# Substitutions in a minibinder against a Thermotoga rubrerythrin-domain protein

The target is a rubrerythrin diiron-binding domain-containing protein from Thermotoga.

Target sequence: MSMFSAKELLNIAVRVEKEGEEFYRKIAERFTQPDIKEFFSYMSRQEAEHARTFEKIGEEVGAKEETYLDMEDTEEYLKSFVEGKFFPSPEVMERYLKEKSVEEAIDFSISVEKETIIFYYEILELLKNEKARSLVKGIIEQEKQHVVKLLRIKGMIT

Starting minibinder sequence: MFPEAKLLKHVKKKAKEWGFSKEEEKELGKFVVISYLSKVDFPDEELDKLSEEEAEEVVDELLEEAVERGGKRFREKRKAAEAAQ

Predicted structure:
């Protein structure tokens, strides 16, 4: 059994996506190249849509879905995601972006996207509601496309 | 498959027609690819659905934006090439 309910994990996913929206918005604000700004603005808007989708999933899963504590290593693994910060604090983010190139911002973004994908696969493993599972699968595919796009842009600028 | 290969083929063709240098072609190509990736959620799937003519039309639209935002030299060079036709 898991120590986290599906609803608790979905609430954490909403927070992660809202932090991602802010993260990409700040990157877009940092750079002046119009195509780079527009790309990170697009990423920010997608993270905002994902936050709304996770909120909807949480409402649909409701009070009836139970998740029990799992006595396996999975619980300790999930704790590392839940208790760790996915995105840097605003102060750390501000200092980080102050002197970083577009390529360095892309590299950092790829790292964060991969962490998010791993976490959402764990949520998927715990969900039983088929509609909720389908929506999470869709978000995972969009997050994978974020990594693909970041890698392709990186190849263009190096 | 990734979209920049298909997109860059047409960028190269148009840049040659307009007389842009290799450096200018690269600038246009970067703009076109990055702009496409900002507009399409699943670029490989979307591009696979398009005929070659339809994909060229997408690139033509993005090139228009790239030339307009790439500065005075891009706009003037294209106008001169088009006038010579």
């Amino acid at each position: 059994m898991s120590m986290f309910s599906a609803k608790e994990l979905l609430n954490i996913a909403v927070r992660v996506e809202k932090e991602g929206e802010e993260f990409y918005r700040k990157i877009a604000e940092r750079f002046t190249q119009p195509d780079i700004k527009e790309f990170f603005s697009y990423m920010s808007r997608q993270e905002a849509e994902h936050a709304r989708t996770f909120e909807k999933i949480g409402e649909e899963v409701g009070a009836k879905e139970e998740t029990y504590l799992d006595m396996e290593d999975t619980e300790e693994y999930l704790k590392s995601f839940v208790e760790g910060k996915f995105f840097p604090s605003p102060e750390v983010m501000e200092r980080y972006l102050k002197e970083k190139s577009v390529e360095e911002a892309i590299d950092f973004s790829i790292s964060v996207e991969k962490e998010t994908i791993i976490f959402y696969y764990e949520i998927l493993e715990l969900l039983k509601n088929e509609k909720a599972r389908s929506l999470v699968k869709g978000i995972i595919e969009q997050e994978k496309q974020h990594v693909v796009k970041l890698l392709r842009i990186k190849g263009m600028i190096t | 498959m990734f979209p920049e290969a298909k997109l860059l083929k047409h960028v190269k063709k148009k840049a040659k027609e307009w007389g842009f240098s290799k450096e200018e072609e690269k600038e246009l190509g970067k703009f076109v690819v990055i702009s496409y990736l900002s507009k399409v959620d699943f670029p490989d799937e979307e591009l696979d659905k398009l005929s070659e003519e339809e994909a060229e039309e997408v690139v033509d639209e993005l090139l228009e934006e790239a030339v307009e935002r790439g500065g005075k030299r891009f706009r003037e060079k294209r106008k001169a090439a088009e006038a010579a036709q």

Every structure and every effect on binding described here comes from a computational prediction, and none has been measured.

## Helices 1 and 2

The first variant changes the binder's E to L at position 4, in helix 1, and L to F at position 37, in helix 2. In the starting design, our initial baseline, E4 rests against target R152. L37 lies against target K149 and I153, and its backbone hydrogen-bonds to K149.

Predicted affinity falls sharply, and the binder can no longer be placed reliably on the target. A rigid aromatic ring may not fit where leucine does, or removing an acid beside an arginine may be costly. The two effects cannot be separated here.

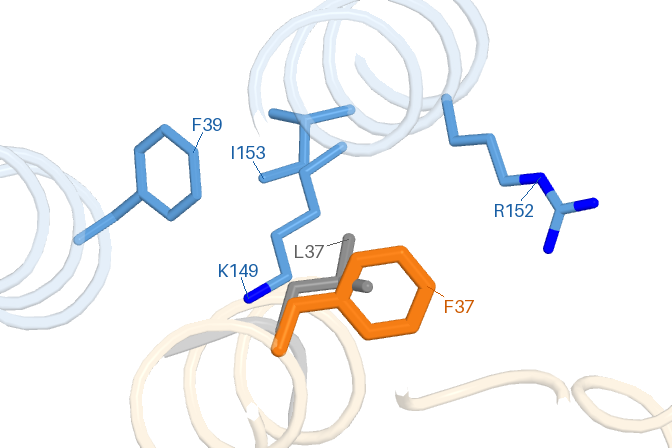
L to F at binder position 37, with the old side chain in gray, the new one in orange, and target F39, K149, R152 and I153 in blue. These views use one predicted model apiece and draw its polar contacts as dashes; the description keeps to bonds found in a majority of the models.

Also on helix 2, binder K30 leans on target M156. The next variant substitutes K to I at position 30.

The predicted effect is strongly negative, with no dependable complex to inspect. Isoleucine might seem a natural partner for methionine, but it is short, branches close to the backbone and has no polar tip. This site probably needs reach or polarity more than extra hydrophobicity.

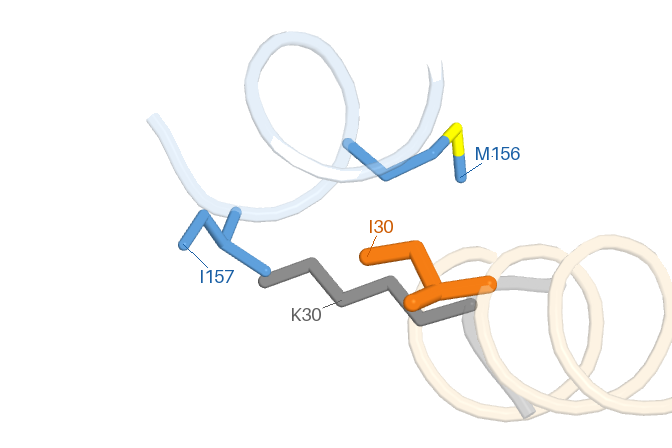
K to I at binder position 30, overlaid on the earlier design's pose beside target M156 and I157.

## Helix 2, the following loop and helix 4

Two substitutions come together next: P to F at position 43, in the binder's loop, and R to Q at position 69, in helix 4. P43 sits against target K149, and R69 against target P34.

Predicted affinity drops steeply, and the binding arrangement becomes uncertain. Losing proline could loosen the loop, while glutamine removes a positive charge near the target's acidic D35 and E38. Either could contribute.

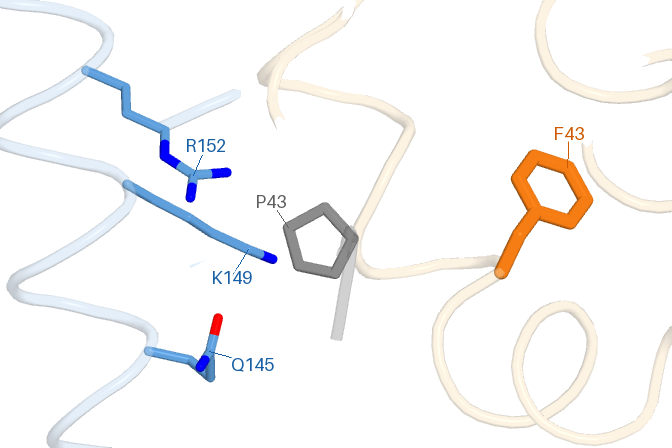
P to F at binder position 43, superposed on the earlier design's pose with target Q145, K149 and R152.

Binder S35, in helix 2, only grazes target D35. This variant makes a single substitution, S to T at position 35.

Predicted affinity rises, and T35 is carried into the new baseline. Threonine makes the same glancing contact with target D35, so its contacts do not explain the gain. It keeps the hydroxyl and adds a methyl group, which might subtly adjust how the helix sits.

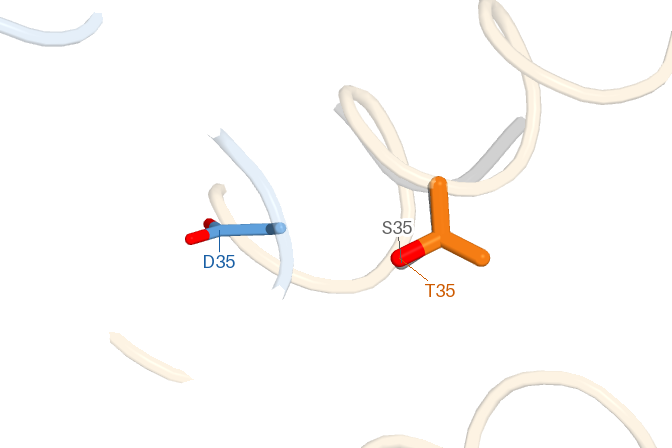
S to T at binder position 35, next to target D35.

One helical turn along comes S to H at position 38. In the current baseline, binder S38 nestles against target E38 and Y42 and hydrogen-bonds to the backbone of target F39.

The result is a large fall in predicted affinity, without a trustworthy placement of the binder. A serine that reaches the target's backbone implies a very close approach, and an imidazole ring is probably too big for that gap.

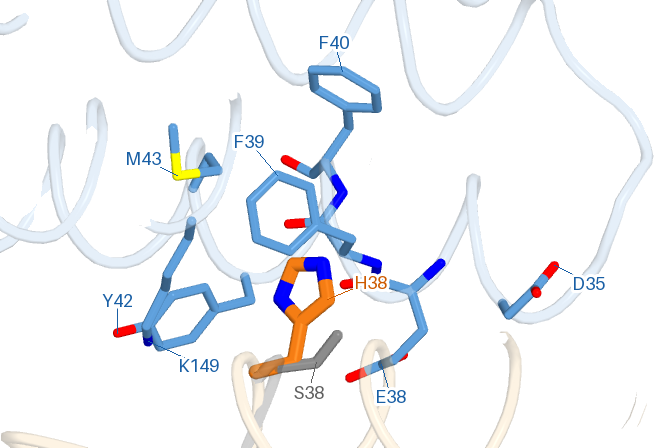
S to H at binder position 38, overlaid on the earlier design's pose among target residues including D35, E38, F39 and Y42.

## The loop facing target Y42, Q145 and K149

In the binder's loop, V to E at position 40 is paired with P to D at position 43. Both original residues engage target K149, V40 through a backbone hydrogen bond and P43 by packing.

The predicted effect is large and negative. E40 now lies against target Y42 without the bond to K149, and D43 finds no stable partner. Binder F2 and L37 gain packing on target V148 and R152, respectively. However, binder S38 loses its bond to the target F39 backbone, and binder D41 loses its bonds to target Y42 and Q46. Acids near a lysine look attractive, but neither forms a salt bridge, suggesting that loop shape matters more here than added charge.

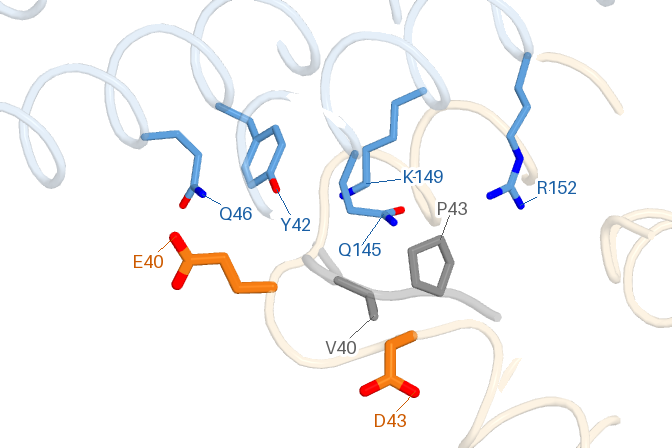
V to E at binder position 40 and P to D at position 43, with target Y42, Q46, Q145, K149 and R152.

Another variant changes only V to L at position 40, where the binder's backbone hydrogen-bonds to target K149.

Predicted affinity falls a long way, and no convincing complex emerges. Both residues are hydrophobic, but valine branches nearer the backbone and restricts it differently. That restriction may help present the main chain to the lysine.

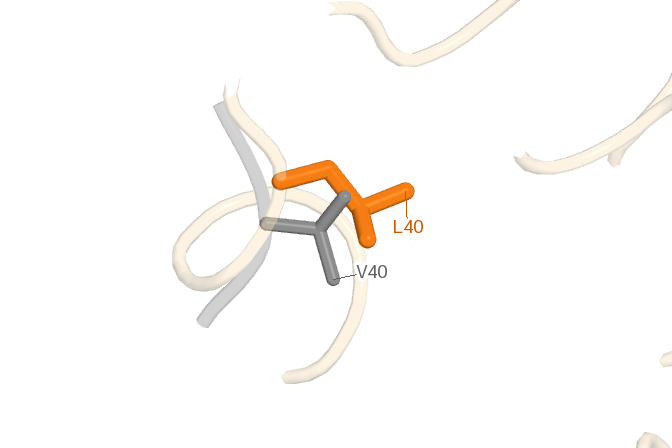
V to L at binder position 40, superposed on the earlier design's pose, with no target residue near enough to draw.

P to T at position 43 replaces just the loop proline that lies against target K149.

Here the predicted effect is strongly negative. T43 merely brushes target Q145. Binder D41 also loses its hydrogen bond to target Q46, and binder D44 its salt bridge to target R152. Losses on both sides of the substitution suggest that proline's constrained backbone holds its neighbors in position.

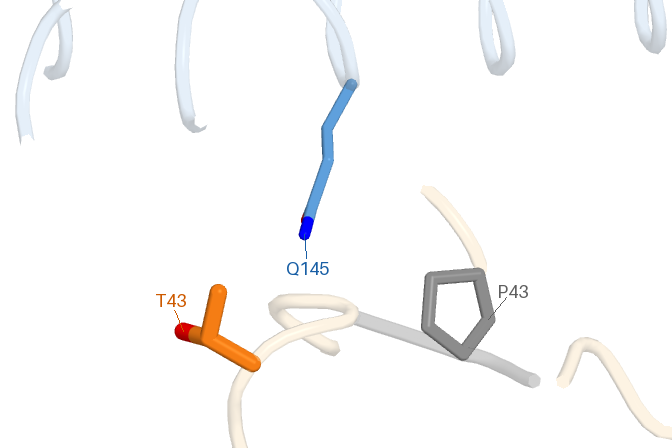
P to T at binder position 43 near target Q145, with the old binder overlaid on the new pose.

The adjacent binder residue, F42, spreads across target E141, Q142 and Q145. The substitution is F to W at position 42.

Predicted affinity drops heavily, leaving the binder's placement in doubt. Tryptophan preserves aromatic character, but its larger ring system may be hard to accommodate without displacing the loop.

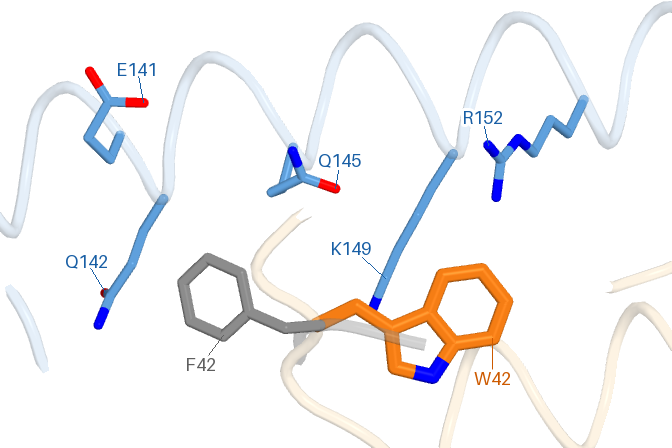
F to W at binder position 42, with target E141, Q142, Q145, K149 and R152.

The next variant combines D to N at position 41 with R to I at position 69. Binder D41 hydrogen-bonds to target Y42 and Q46, while R69 reaches from helix 4 to bond with the backbone of target P34.

A large negative effect is predicted, and there is no reliable structure from which to read contacts. Asparagine keeps aspartate's size but loses its charge and trades an acceptor for a donor. Isoleucine's side chain cannot hydrogen-bond at all. Either change, or both, could be responsible.

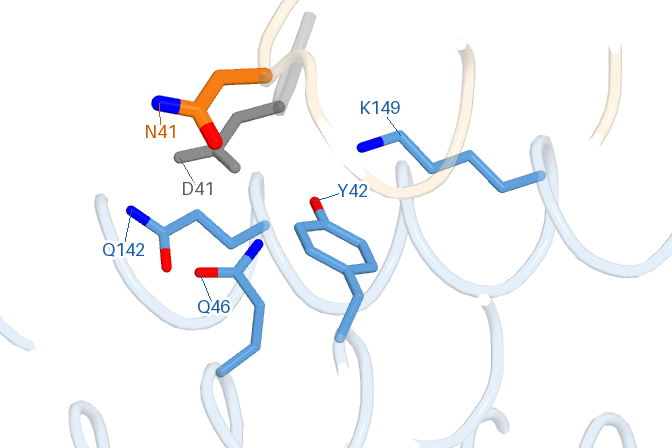
D to N at binder position 41, with target Y42, Q46, Q142 and K149.

With P to M at position 43, a flexible hydrophobic chain takes the place of the binder's ring beside target K149.

Predicted affinity falls sharply, and the binder finds no well-defined position. Methionine could in principle pack along a lysine, yet every variant replacing this proline fares poorly, whether the newcomer is aromatic, acidic, polar or hydrophobic. The simplest inference is that backbone constraint is what they lack.

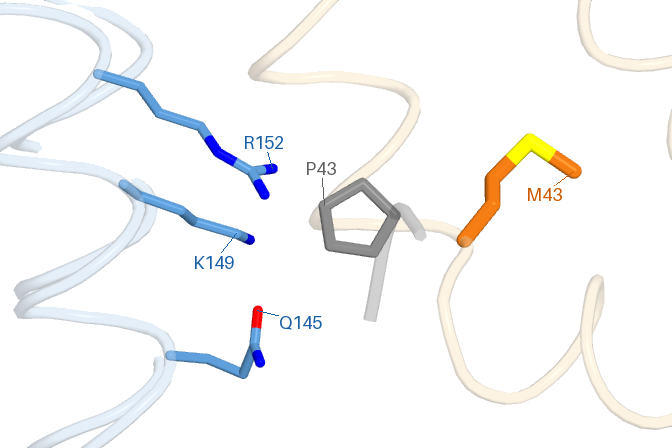
P to M at binder position 43, laid over the earlier design's pose with target Q145, K149 and R152.

V to R at position 40 now accompanies F to A at position 42. In the baseline, the binder's V40 backbone bonds to target K149, and F42 covers target E141, Q142 and Q145.

The predicted effect is negative, though less severe than for the other loop variants. R40 keeps the backbone bond to target K149 and adds one to target Y42, while A42 makes no lasting contact. Lost aromatic packing is a plausible cost, and the preserved backbone bond may soften it, but neither substitution is tested alone.

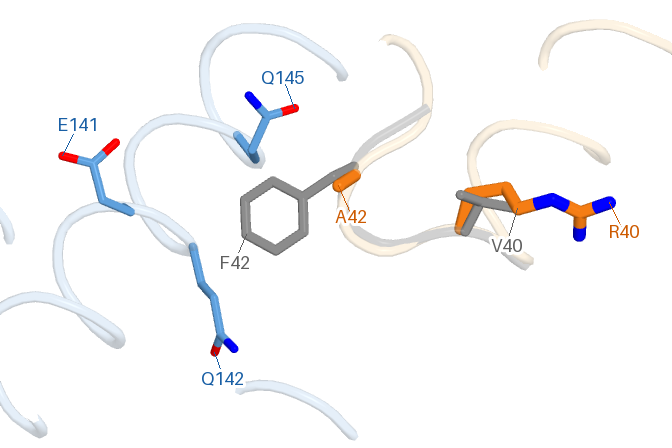
V to R at binder position 40 and F to A at position 42, with target E141, Q142 and Q145.

## The patches around target M156 and P34

On the binder's helices, K to Q at position 30 is combined with R to Y at position 73. K30 lies against target M156 and, in this baseline, hydrogen-bonds to its backbone. R73, in helix 4, has no consistent contact with the target.

Predicted affinity rises, so Q30 and Y73 join T35 in the baseline. Q30 retains both interactions with target M156, and Y73 settles against target Q33 and P34. Binder I34 gains packing on target F39 and M156, as does binder L37 on target R152. In exchange, binder D41 loses its bond to target Q46, and binder F42 leaves target E141 and Q142.

Aromatic rings often pack well on proline, which may favor Y73. Glutamine, unlike the earlier isoleucine, keeps a flexible chain ending in a hydrogen-bond donor. Still, the gain can be assigned only to the pair.

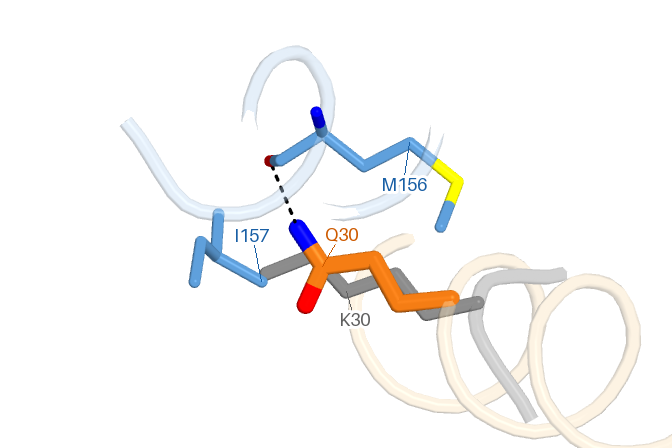
K to Q at binder position 30, beside target M156 and I157.

From this baseline, a variant makes F to W at position 31 and D to E at position 41. Binder F31, in helix 2, rests on target P34 and D35. Binder D41 hydrogen-bonds to target Y42 and forms a salt bridge with target K149.

Predicted affinity falls steeply, and the binder shifts on the target. W31 contacts target Q33, P34 and D35 and hydrogen-bonds to D35, while E41 leaves the aspartate's partners for a salt bridge with target R152. Some new packing appears, including binder V33 on target I153. But binder Q30 gives up both interactions with target M156 as it moves to I157, and binder F2 loses target R152. One or both larger side chains may push the interface out of register, so attractive local bonds need not improve the whole.

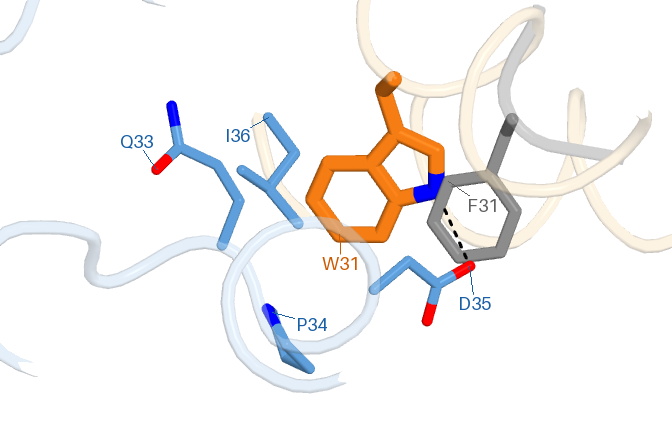
F to W at binder position 31, with target Q33, P34, D35 and I36.

F to A at position 31 removes the binder's ring from target P34 and D35, with no other substitution.

The predicted effect is negative, and the baseline stands. A31 scarcely reaches target D35. Elsewhere, binder E4 gains a salt bridge to target R152, and binder D41 and F42 recover contacts with target Q46 and E141, respectively. Meanwhile, binder I34 loses target F39, and binder F2 and L37 lose target R152. The phenyl ring probably helps seat helix 2, and the contacts gained do not appear to compensate.

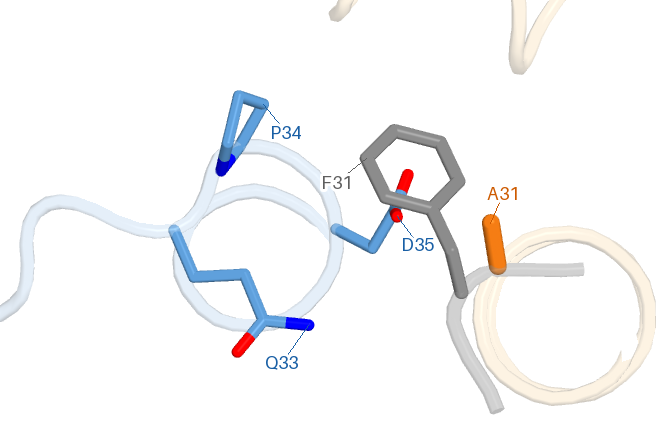
F to A at binder position 31, with target Q33, P34 and D35.

## The interface as a whole

The best design carries S to T at position 35, K to Q at position 30 and R to Y at position 73. Its predicted affinity is far above that of the starting design, and its interface is modelled with confidence.

Final sequence: MFPEAKLLKHVKKKAKEWGFSKEEEKELGQFVVITYLSKVDFPDEELDKLSEEEAEEVVDELLEEAVERGGKYFREKRKAAEAAQ

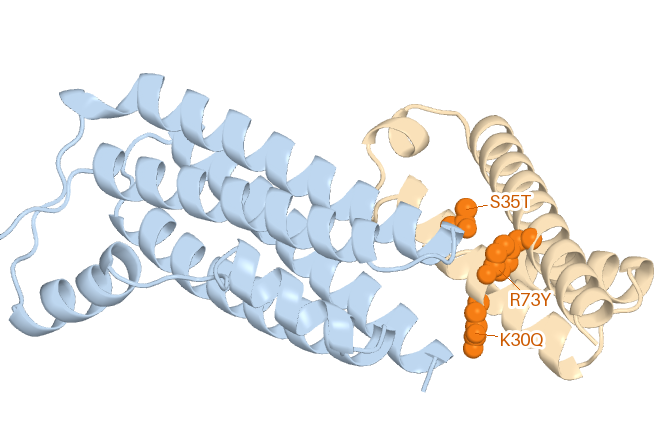
The final complex, with the target in pale blue, the binder in pale orange and the side chains that differ from the start as orange spheres.

The predictions favor a hydrophobic face on binder helix 2, with V33, I34 and L37 together covering target F39, I153 and M156. Around it, they favor a flexible hydrogen-bond donor at binder position 30, threonine over serine at 35, and a small residue at 38, where serine reaches the target backbone. Target P34 is met by the aromatic rings of binder F31 and Y73, although Y73 is tested only together with Q30. Target E38 pairs with the positive charges of binder K39 and R69.

In the binder's loop, the predictions favor the original residues. The V40 backbone and the short acid D41 hold target K149, and D41 also bonds to target Y42. F42 packs against the same lysine while its backbone bonds to target Q145, and P43 probably maintains the loop's shape.

The changes to avoid, on these predictions, are replacing that proline, adding bulk at binder positions 38 or 42, and putting isoleucine at 30, alanine at 31 or leucine at 40. Extra acids in the loop and larger residues at 31, 37 and 41 are also suspect, though they appear only in paired substitutions.